Mutating a nanobody against a DnaK suppressor protein-like N-terminal domain

The target, a DnaK suppressor protein-like N-terminal domain-containing protein from Gammaproteobacteria, presents a helical surface on which leucine, isoleucine and valine lie among charged and amide side chains. A binder has to cover the hydrophobic groups without stranding their polar neighbors. All structures here are modeled, and the binding outcomes drawn from them are predictions, not measurements.

Target sequence: MDQDLEERRRSLEQRRDELSERLQRIKMDYGRGLERDLEEQALQLENAEVLHEISRVTAEELATIEAAIRRIEEAMGRQKPVRRS

Starting nanobody: EVQLVESGGGLVQPGGSLRLSCAASGGTISGYIVGWFRQAPGKEREFVAAIDAPIGTTAYADSVKGRFTISADNSKNTAYLQMNSLKPEDTAVYYCAKLGVNRYADWGQGTLVTVSS

The predicted pose of the binder on its target:
Amino acid sequence: MDQDLEERRRSLEQRRDELSERLQRIKMDYGRGLERDLEEQALQLENAEVLHEISRVTAEELATIEAAIRRIEEAMGRQKPVRRS
Amino acid sequence: EVQLVESGGGLVQPGGSLRLSCAASGGTISGYIVGWFRQAPGKEREFVAAIDAPIGTTAYADSVKGRFTISADNSKNTAYLQMNSLKPEDTAVYYCAKLGVNRYADWGQGTLVTVSS
């Protein structure tokens, strides 16, 4: 039981780190075109909405994972005898 | 330079299914966002679906959500578009493109999908 929760937490943390890094990379490598760079406007109009949507979905998944990690950490804390006074 | 080739188009009845492939050569898709677009006769090209191949995150146009599924197989250097519950309105030439290269995507020949009874 506790080992299963710890393995699940580690898997979620690995995914969290992957999504966080990717979200930052997307914003750094692609987000500049979203700020109306006129020289690239014709090249990026079709791409801008796609990049924004991918970033939005990535951020939503990240928030869901962070919430799941918090729930697991809370469950693991409840299983430990903290106060028996 | 990465070259993307679409395949898998054909004639299918309404309600049918078809799977499109986007095979890459001369480079990998594993660092990129890959997108599918389509253009029906007399209409502007429109976005269909995209996948961020490194992490598997997907995005879809509202008109195809729930019916189309994009995926990537990095070991085969190929992205796929599974199209289910096809409608006549899905009839178009479908194109794949590597997004985010800071210039107009290099469109290939595309693959024709015709949905007709």

Numbering is sequential along each chain and follows no antibody scheme. All mutations are in the binder. Each variant is made from, and compared with, the best design so far, called the parent.

Variant 1. P54L alters a CDR2 residue resting on target R22, while L99I and Y104V alter CDR3 residues resting on target V50 and L43, respectively. Given these mutations, the model expects essentially unaltered binding, and the parent stays. I99 adds target L51, but V104 only grazes target L43 and N47, so gain and loss may cancel.

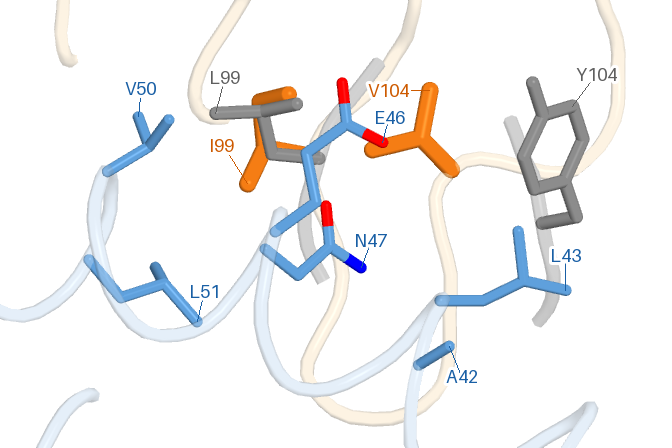
L99I and Y104V near target L43, N47, V50 and L51, with old side chains gray, new ones orange and target residues blue. Each close-up shows one of several predicted models, with close polar atoms joined by dashes; the description keeps to bonds found in a majority of the models.

Variant 2. Y32F in CDR1 and G100A in CDR3 replace residues that only brush the target, the first at R22 and the second at Y30 and N47. The binding outlook is likely neutral, and neither is kept. The A100 backbone hydrogen-bonds to target N47, and binder L99 gains packing, evidently too little to matter.

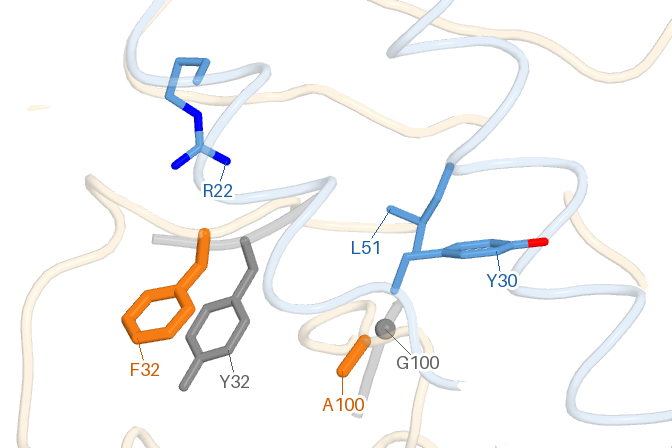
G100A and Y32F near target R22, Y30 and L51.

Variant 3. G31K adds a positive charge where CDR1 grazes target R22, and D52S removes CDR2's salt bridge to that arginine. The variant is predicted to bind far worse and is dropped. The model cannot place it reliably. Losing an acid and adding a base beside an arginine could each be responsible.

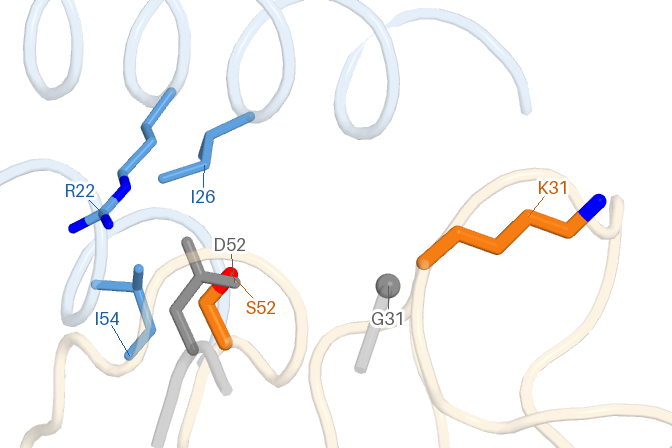
D52S and G31K near target R22, I26 and I54.

Variant 4. G31W adds bulk near target R22, and I33E puts an acid where CDR1 packs against target I26 and I54. I55N makes polar a CDR2 side chain lying on target L19 and R22. In short, binding is likely much worse, and the parent stays. No dependable complex emerges, plausibly because two hydrophobic contacts turn polar, though tryptophan may also crowd the site.

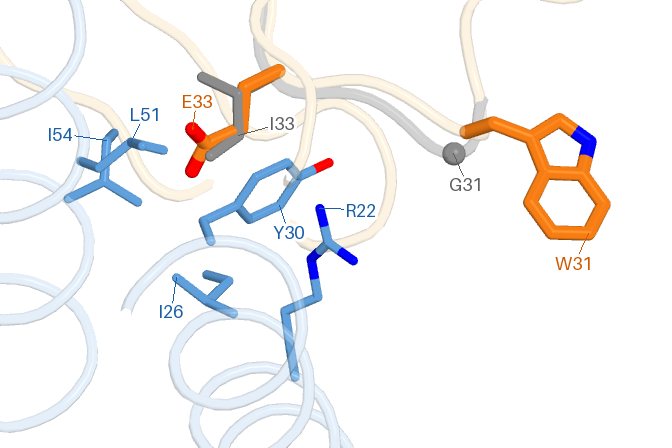
I33E and G31W, superposed on the parent's pose, near target R22, I26 and I54.

Variant 5. Y32M and D52Y replace a light contact and the salt bridge with target R22, while T57F enlarges a CDR2 residue touching target I54 and V57. The model expects sharply diminished binding, so all are discarded. The binding geometry is unresolved; the missing acid and the two new rings are all suspects.

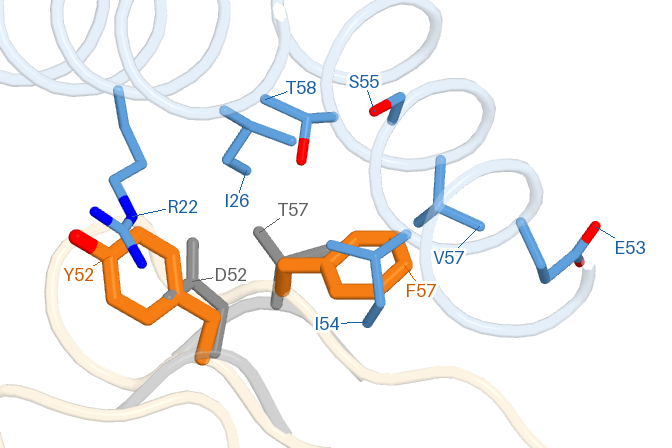
T57F and D52Y, superposed on the parent's pose, near target R22, I54 and V57.

Variant 6. G56R fills a CDR2 position with no steady contact, T57I changes the residue on target I54 and V57, and G100S changes one skimming target Y30 and N47. The outlook is likely positive, and this becomes the parent. Binder R56 forms a salt bridge with target E18, despite the like charge of target R15 nearby. I57 keeps threonine's partners with a more hydrophobic side chain, while S100 makes no steady contact. The CDR2 changes are plausible causes, but neither is isolated.

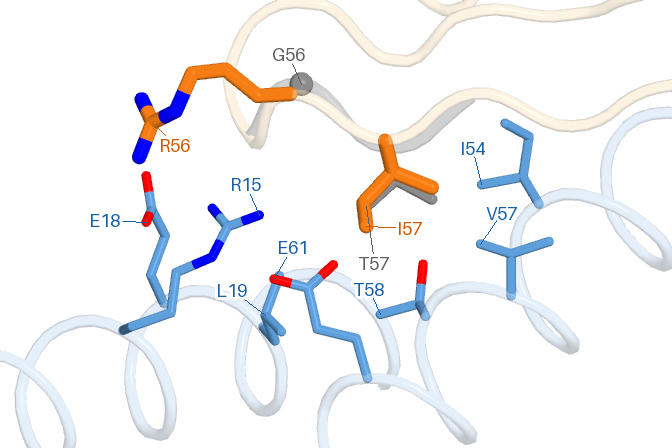
T57I and G56R near target R15, E18, I54 and V57.

Variant 7. A59V enlarges a CDR2 residue lying on target E53 and I54, and Y104N replaces a ring now just grazing target E40 and N47. The prediction is no gain and no loss, so the parent stays. V59 keeps the same partners and N104 disengages. The binder shifts, gaining some contacts but losing those of F37 with target V50 and A50 with target I54.

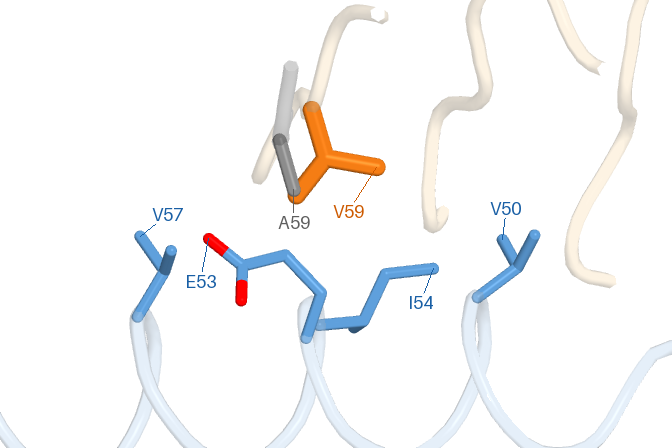
A59V near target V50, E53, I54 and V57.

Variant 8. L99I reshapes the side chain against target N47, V50 and L51, and A105P stiffens CDR3 where it lightly meets target N47. In brief, binding is likely better, and both are carried forward. I99 keeps its partners, P105 packs against target N47, and the S100 backbone hydrogen-bonds to that asparagine. Proline may steady the loop, although its effect cannot be separated from that of L99I.

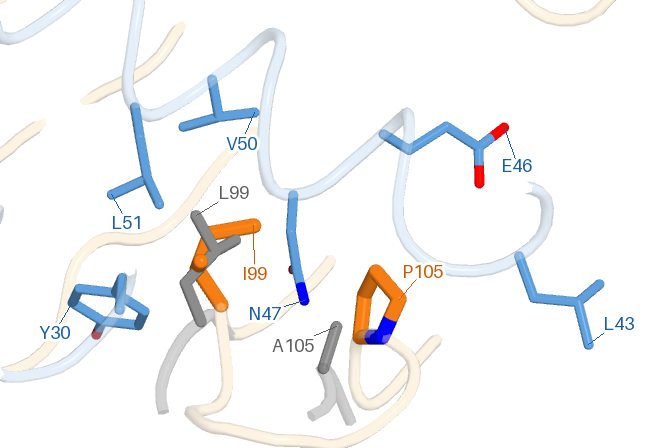
L99I and A105P near target N47, V50 and L51.

Variant 9. N102R changes a CDR3 residue now brushing target R32, and Y104P removes a ring resting on target E40 and L43. With these, the model expects much the same binding, and the parent stays. R102 sits near the like charge of target R32, and P104 makes only glancing contacts, suggesting that this edge is forgiving.

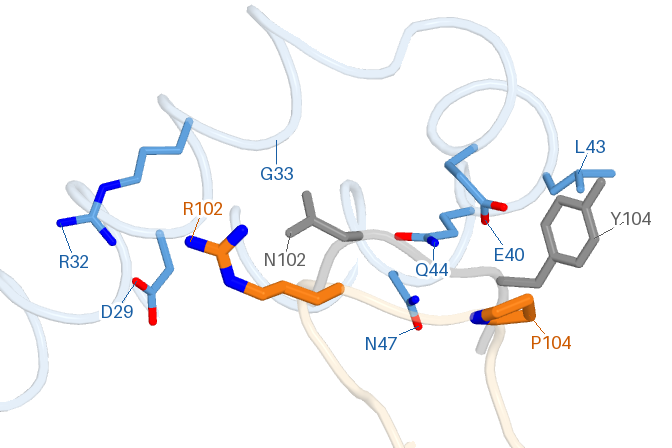
N102R and Y104P near target R32, E40, L43 and N47.

Variant 10. I33L and A50V alter two residues packed against target I54, and P105V replaces the proline on target N47. The outlook is likely strongly negative, and the variant is dropped. Binder V50 reaches target V50 as well as I54, but L33 and V105 barely engage. Binder I99 loses target L51, and framework F37 and W107 lose target E46. Shape seems to matter here even among hydrophobic side chains.

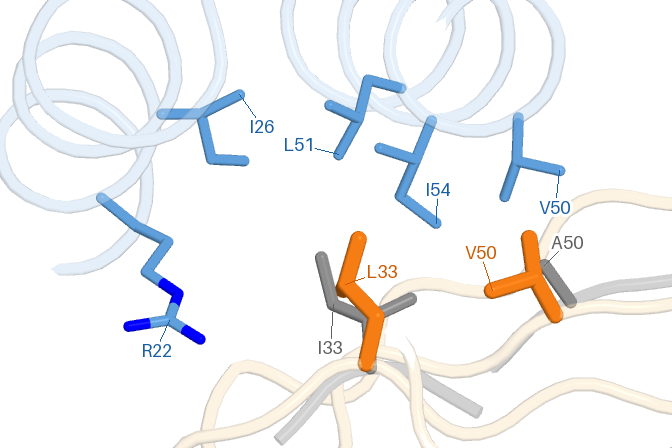
I33L and A50V near target V50, L51 and I54.

Variant 11. V34M in CDR1 and A53I in CDR2 change residues with no steady target contact, and N102R again replaces the asparagine near target R32. The variant is predicted to bind better and becomes the parent. None of the new side chains holds a contact, and binder I57 loses target I54, so the contacts do not explain the gain.

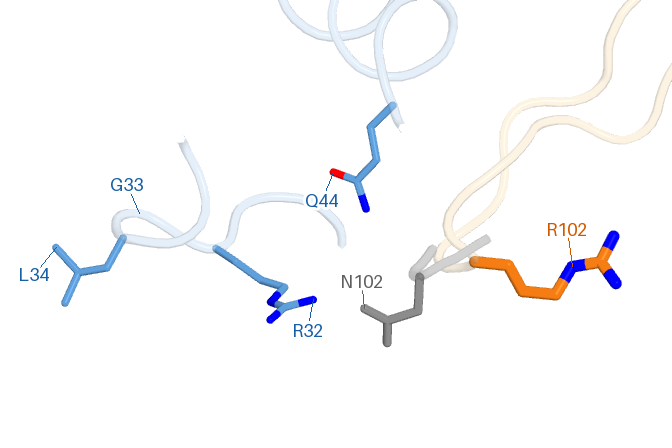
N102R near target R32, G33, L34 and Q44.

Variant 12. Y32H replaces the tyrosine grazing target R22, and R103G strips the side chain from a CDR3 residue whose backbone hydrogen-bonds to target N47. In short, there is likely no change, and the parent stays. H32 disengages and binder I33 loses target I54, but G103 keeps the hydrogen bond, which needs no side chain.

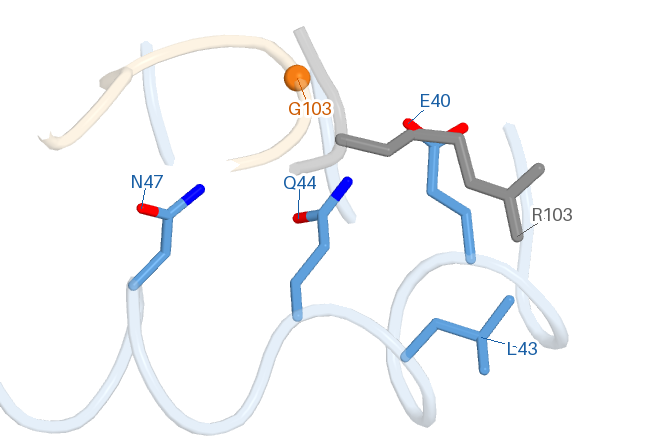
R103G near target L43, Q44 and N47.

Variant 13. Y32H returns beside target R22, with T58R at a CDR2 position skimming target V57 and V101L at a CDR3 position resting on target D29. The model expects about the same binding, and none is kept. L101 adds target L51, while R58 stays peripheral. Target I54 trades binder I33 for A59, perhaps an even exchange.

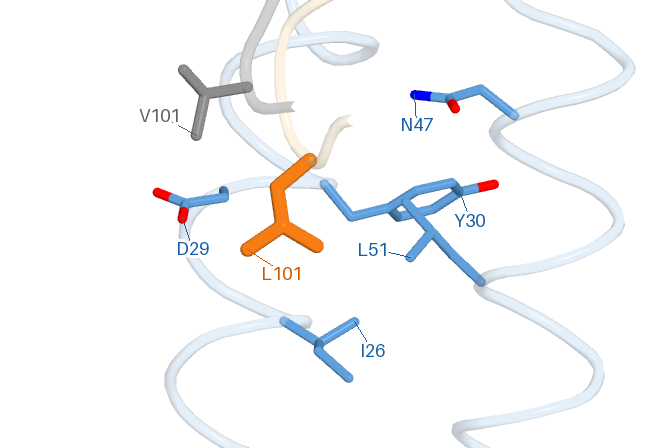
V101L near target I26, D29 and L51.

Variant 14. T58R, at the light contact with target V57, is paired with R103G, at the backbone bond to target N47. The outlook is likely neutral, leaving the parent in place. Both contacts persist, suggesting that neither side chain contributes much.

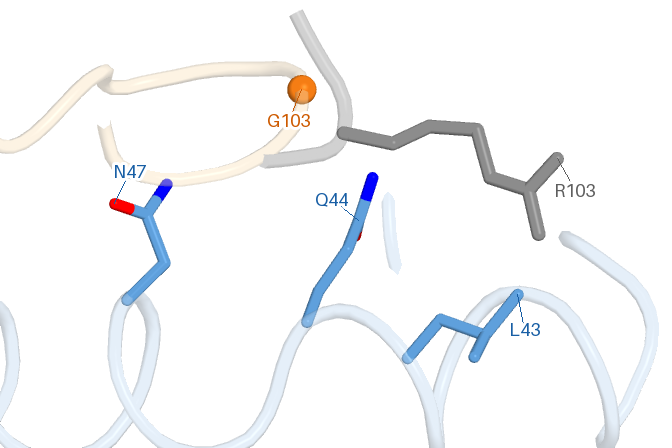
R103G near target L43, Q44 and N47.

Variant 15. T58R near target V57 and V101L on target D29 are joined by Y104A, which removes the ring from target L43. The variant is predicted neither to gain nor to lose, and is set aside. L101 spreads across target R25, I26, D29 and L51, and binder R102 forms a salt bridge with target D29, while A104 only grazes target Q44. The added contacts may merely offset the lost ring.

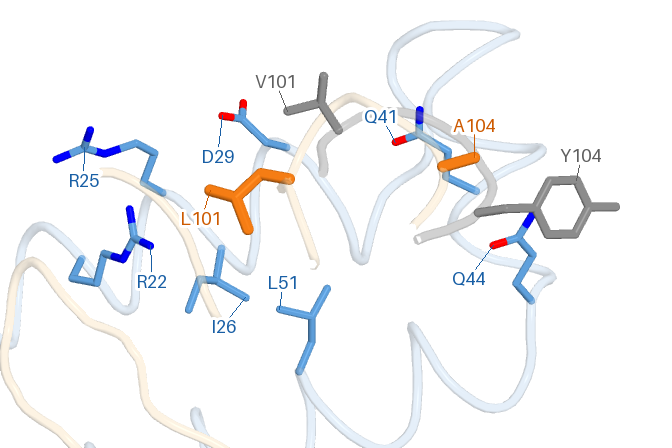
V101L and Y104A near target R25, I26, D29, Q44 and L51.

Variant 16. T58R, beside target V57, accompanies Y104P, which replaces the tyrosine on target L43. In brief, binding is likely unchanged, and the parent stays. P104 settles against target Q44 instead, again suggesting that the aromatic ring is dispensable.

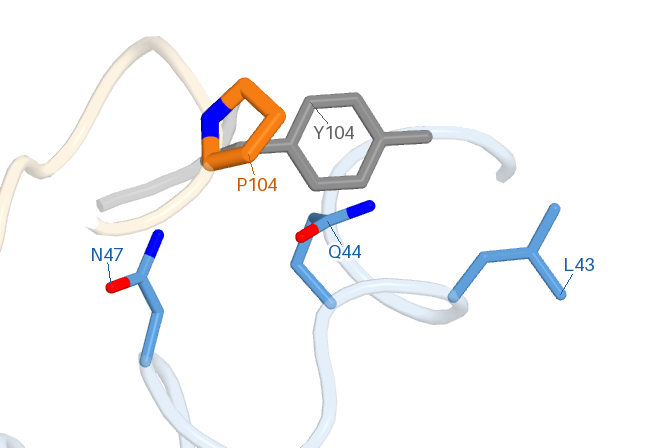
Y104P near target L43, Q44 and N47.

Variant 17. D52R reverses the charge facing target R22, S100E adds an acid at a backbone bond to target N47, and Y104N removes the ring on target L43. Given these, the model expects greatly diminished binding, and the variant is dropped. It finds no reliable arrangement. Y104N was tolerated in variant 7, so repulsion from target R22 is a likelier cause, though E100 may contribute.

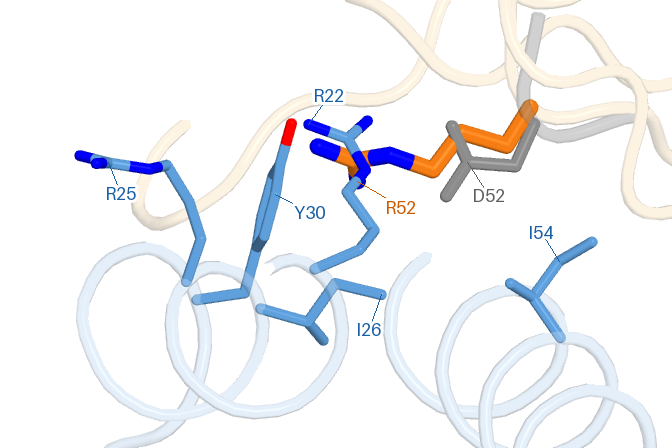
D52R, superposed on the parent's pose, near target R22, R25 and I26.

Variant 18. G31L adds bulk beside target R22, D52Q neutralizes that arginine's salt-bridge partner, and V101T adds a hydroxyl against target D29. The outlook is likely very negative, and the parent stays. The model yields no trustworthy complex. Glutamine can hydrogen-bond but cannot supply the lost charge, which may explain the result, though the other mutations are not excluded.

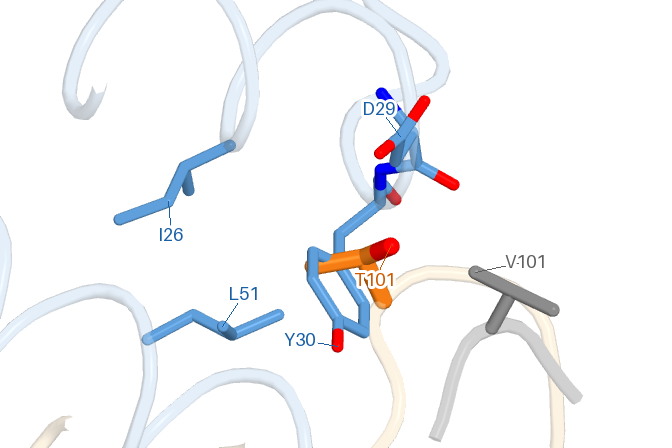
V101T, superposed on the parent's pose, near target I26, D29, Y30 and L51.

The best design overall is variant 11, carrying V34M, A53I, G56R, T57I, L99I, G100S, N102R and A105P. It is predicted to bind far better than the starting nanobody, with moderate confidence in its interface.

Final nanobody: EVQLVESGGGLVQPGGSLRLSCAASGGTISGYIMGWFRQAPGKEREFVAAIDIPIRITAYADSVKGRFTISADNSKNTAYLQMNSLKPEDTAVYYCAKISVRRYPDWGQGTLVTVSS

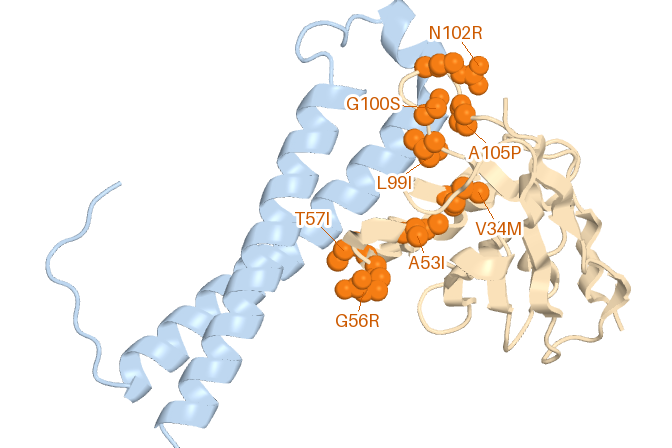
The final complex, with the target pale blue, the binder pale orange and side chains that differ from the start as orange spheres.

The predictions favor an aspartate at binder position 52, paired with target R22. All four replacements fare far worse, though each comes with other mutations. They also favor aliphatic side chains over the target's hydrophobic patch: binder I33 and A50 on target I54, I55 on target L19, I57 on target L19 and V57, and I99 on target V50 and L51. Framework F37, F47 and W107 add aromatic packing along target E46 to E53.

Target N47 is served by backbone hydrogen bonds from binder positions 100 and 103 and by packing from P105. Binder R56 arrives with a predicted gain, but its salt bridge to target E18 is absent from the final model. Binder positions 32, 58 and 102 to 104 tolerate substitution. The changes to avoid, each seen only in combination, are loss of the acid at binder position 52, large side chains at 31, polar ones at 33 and 55, and joint reshaping of 33, 50 and 105.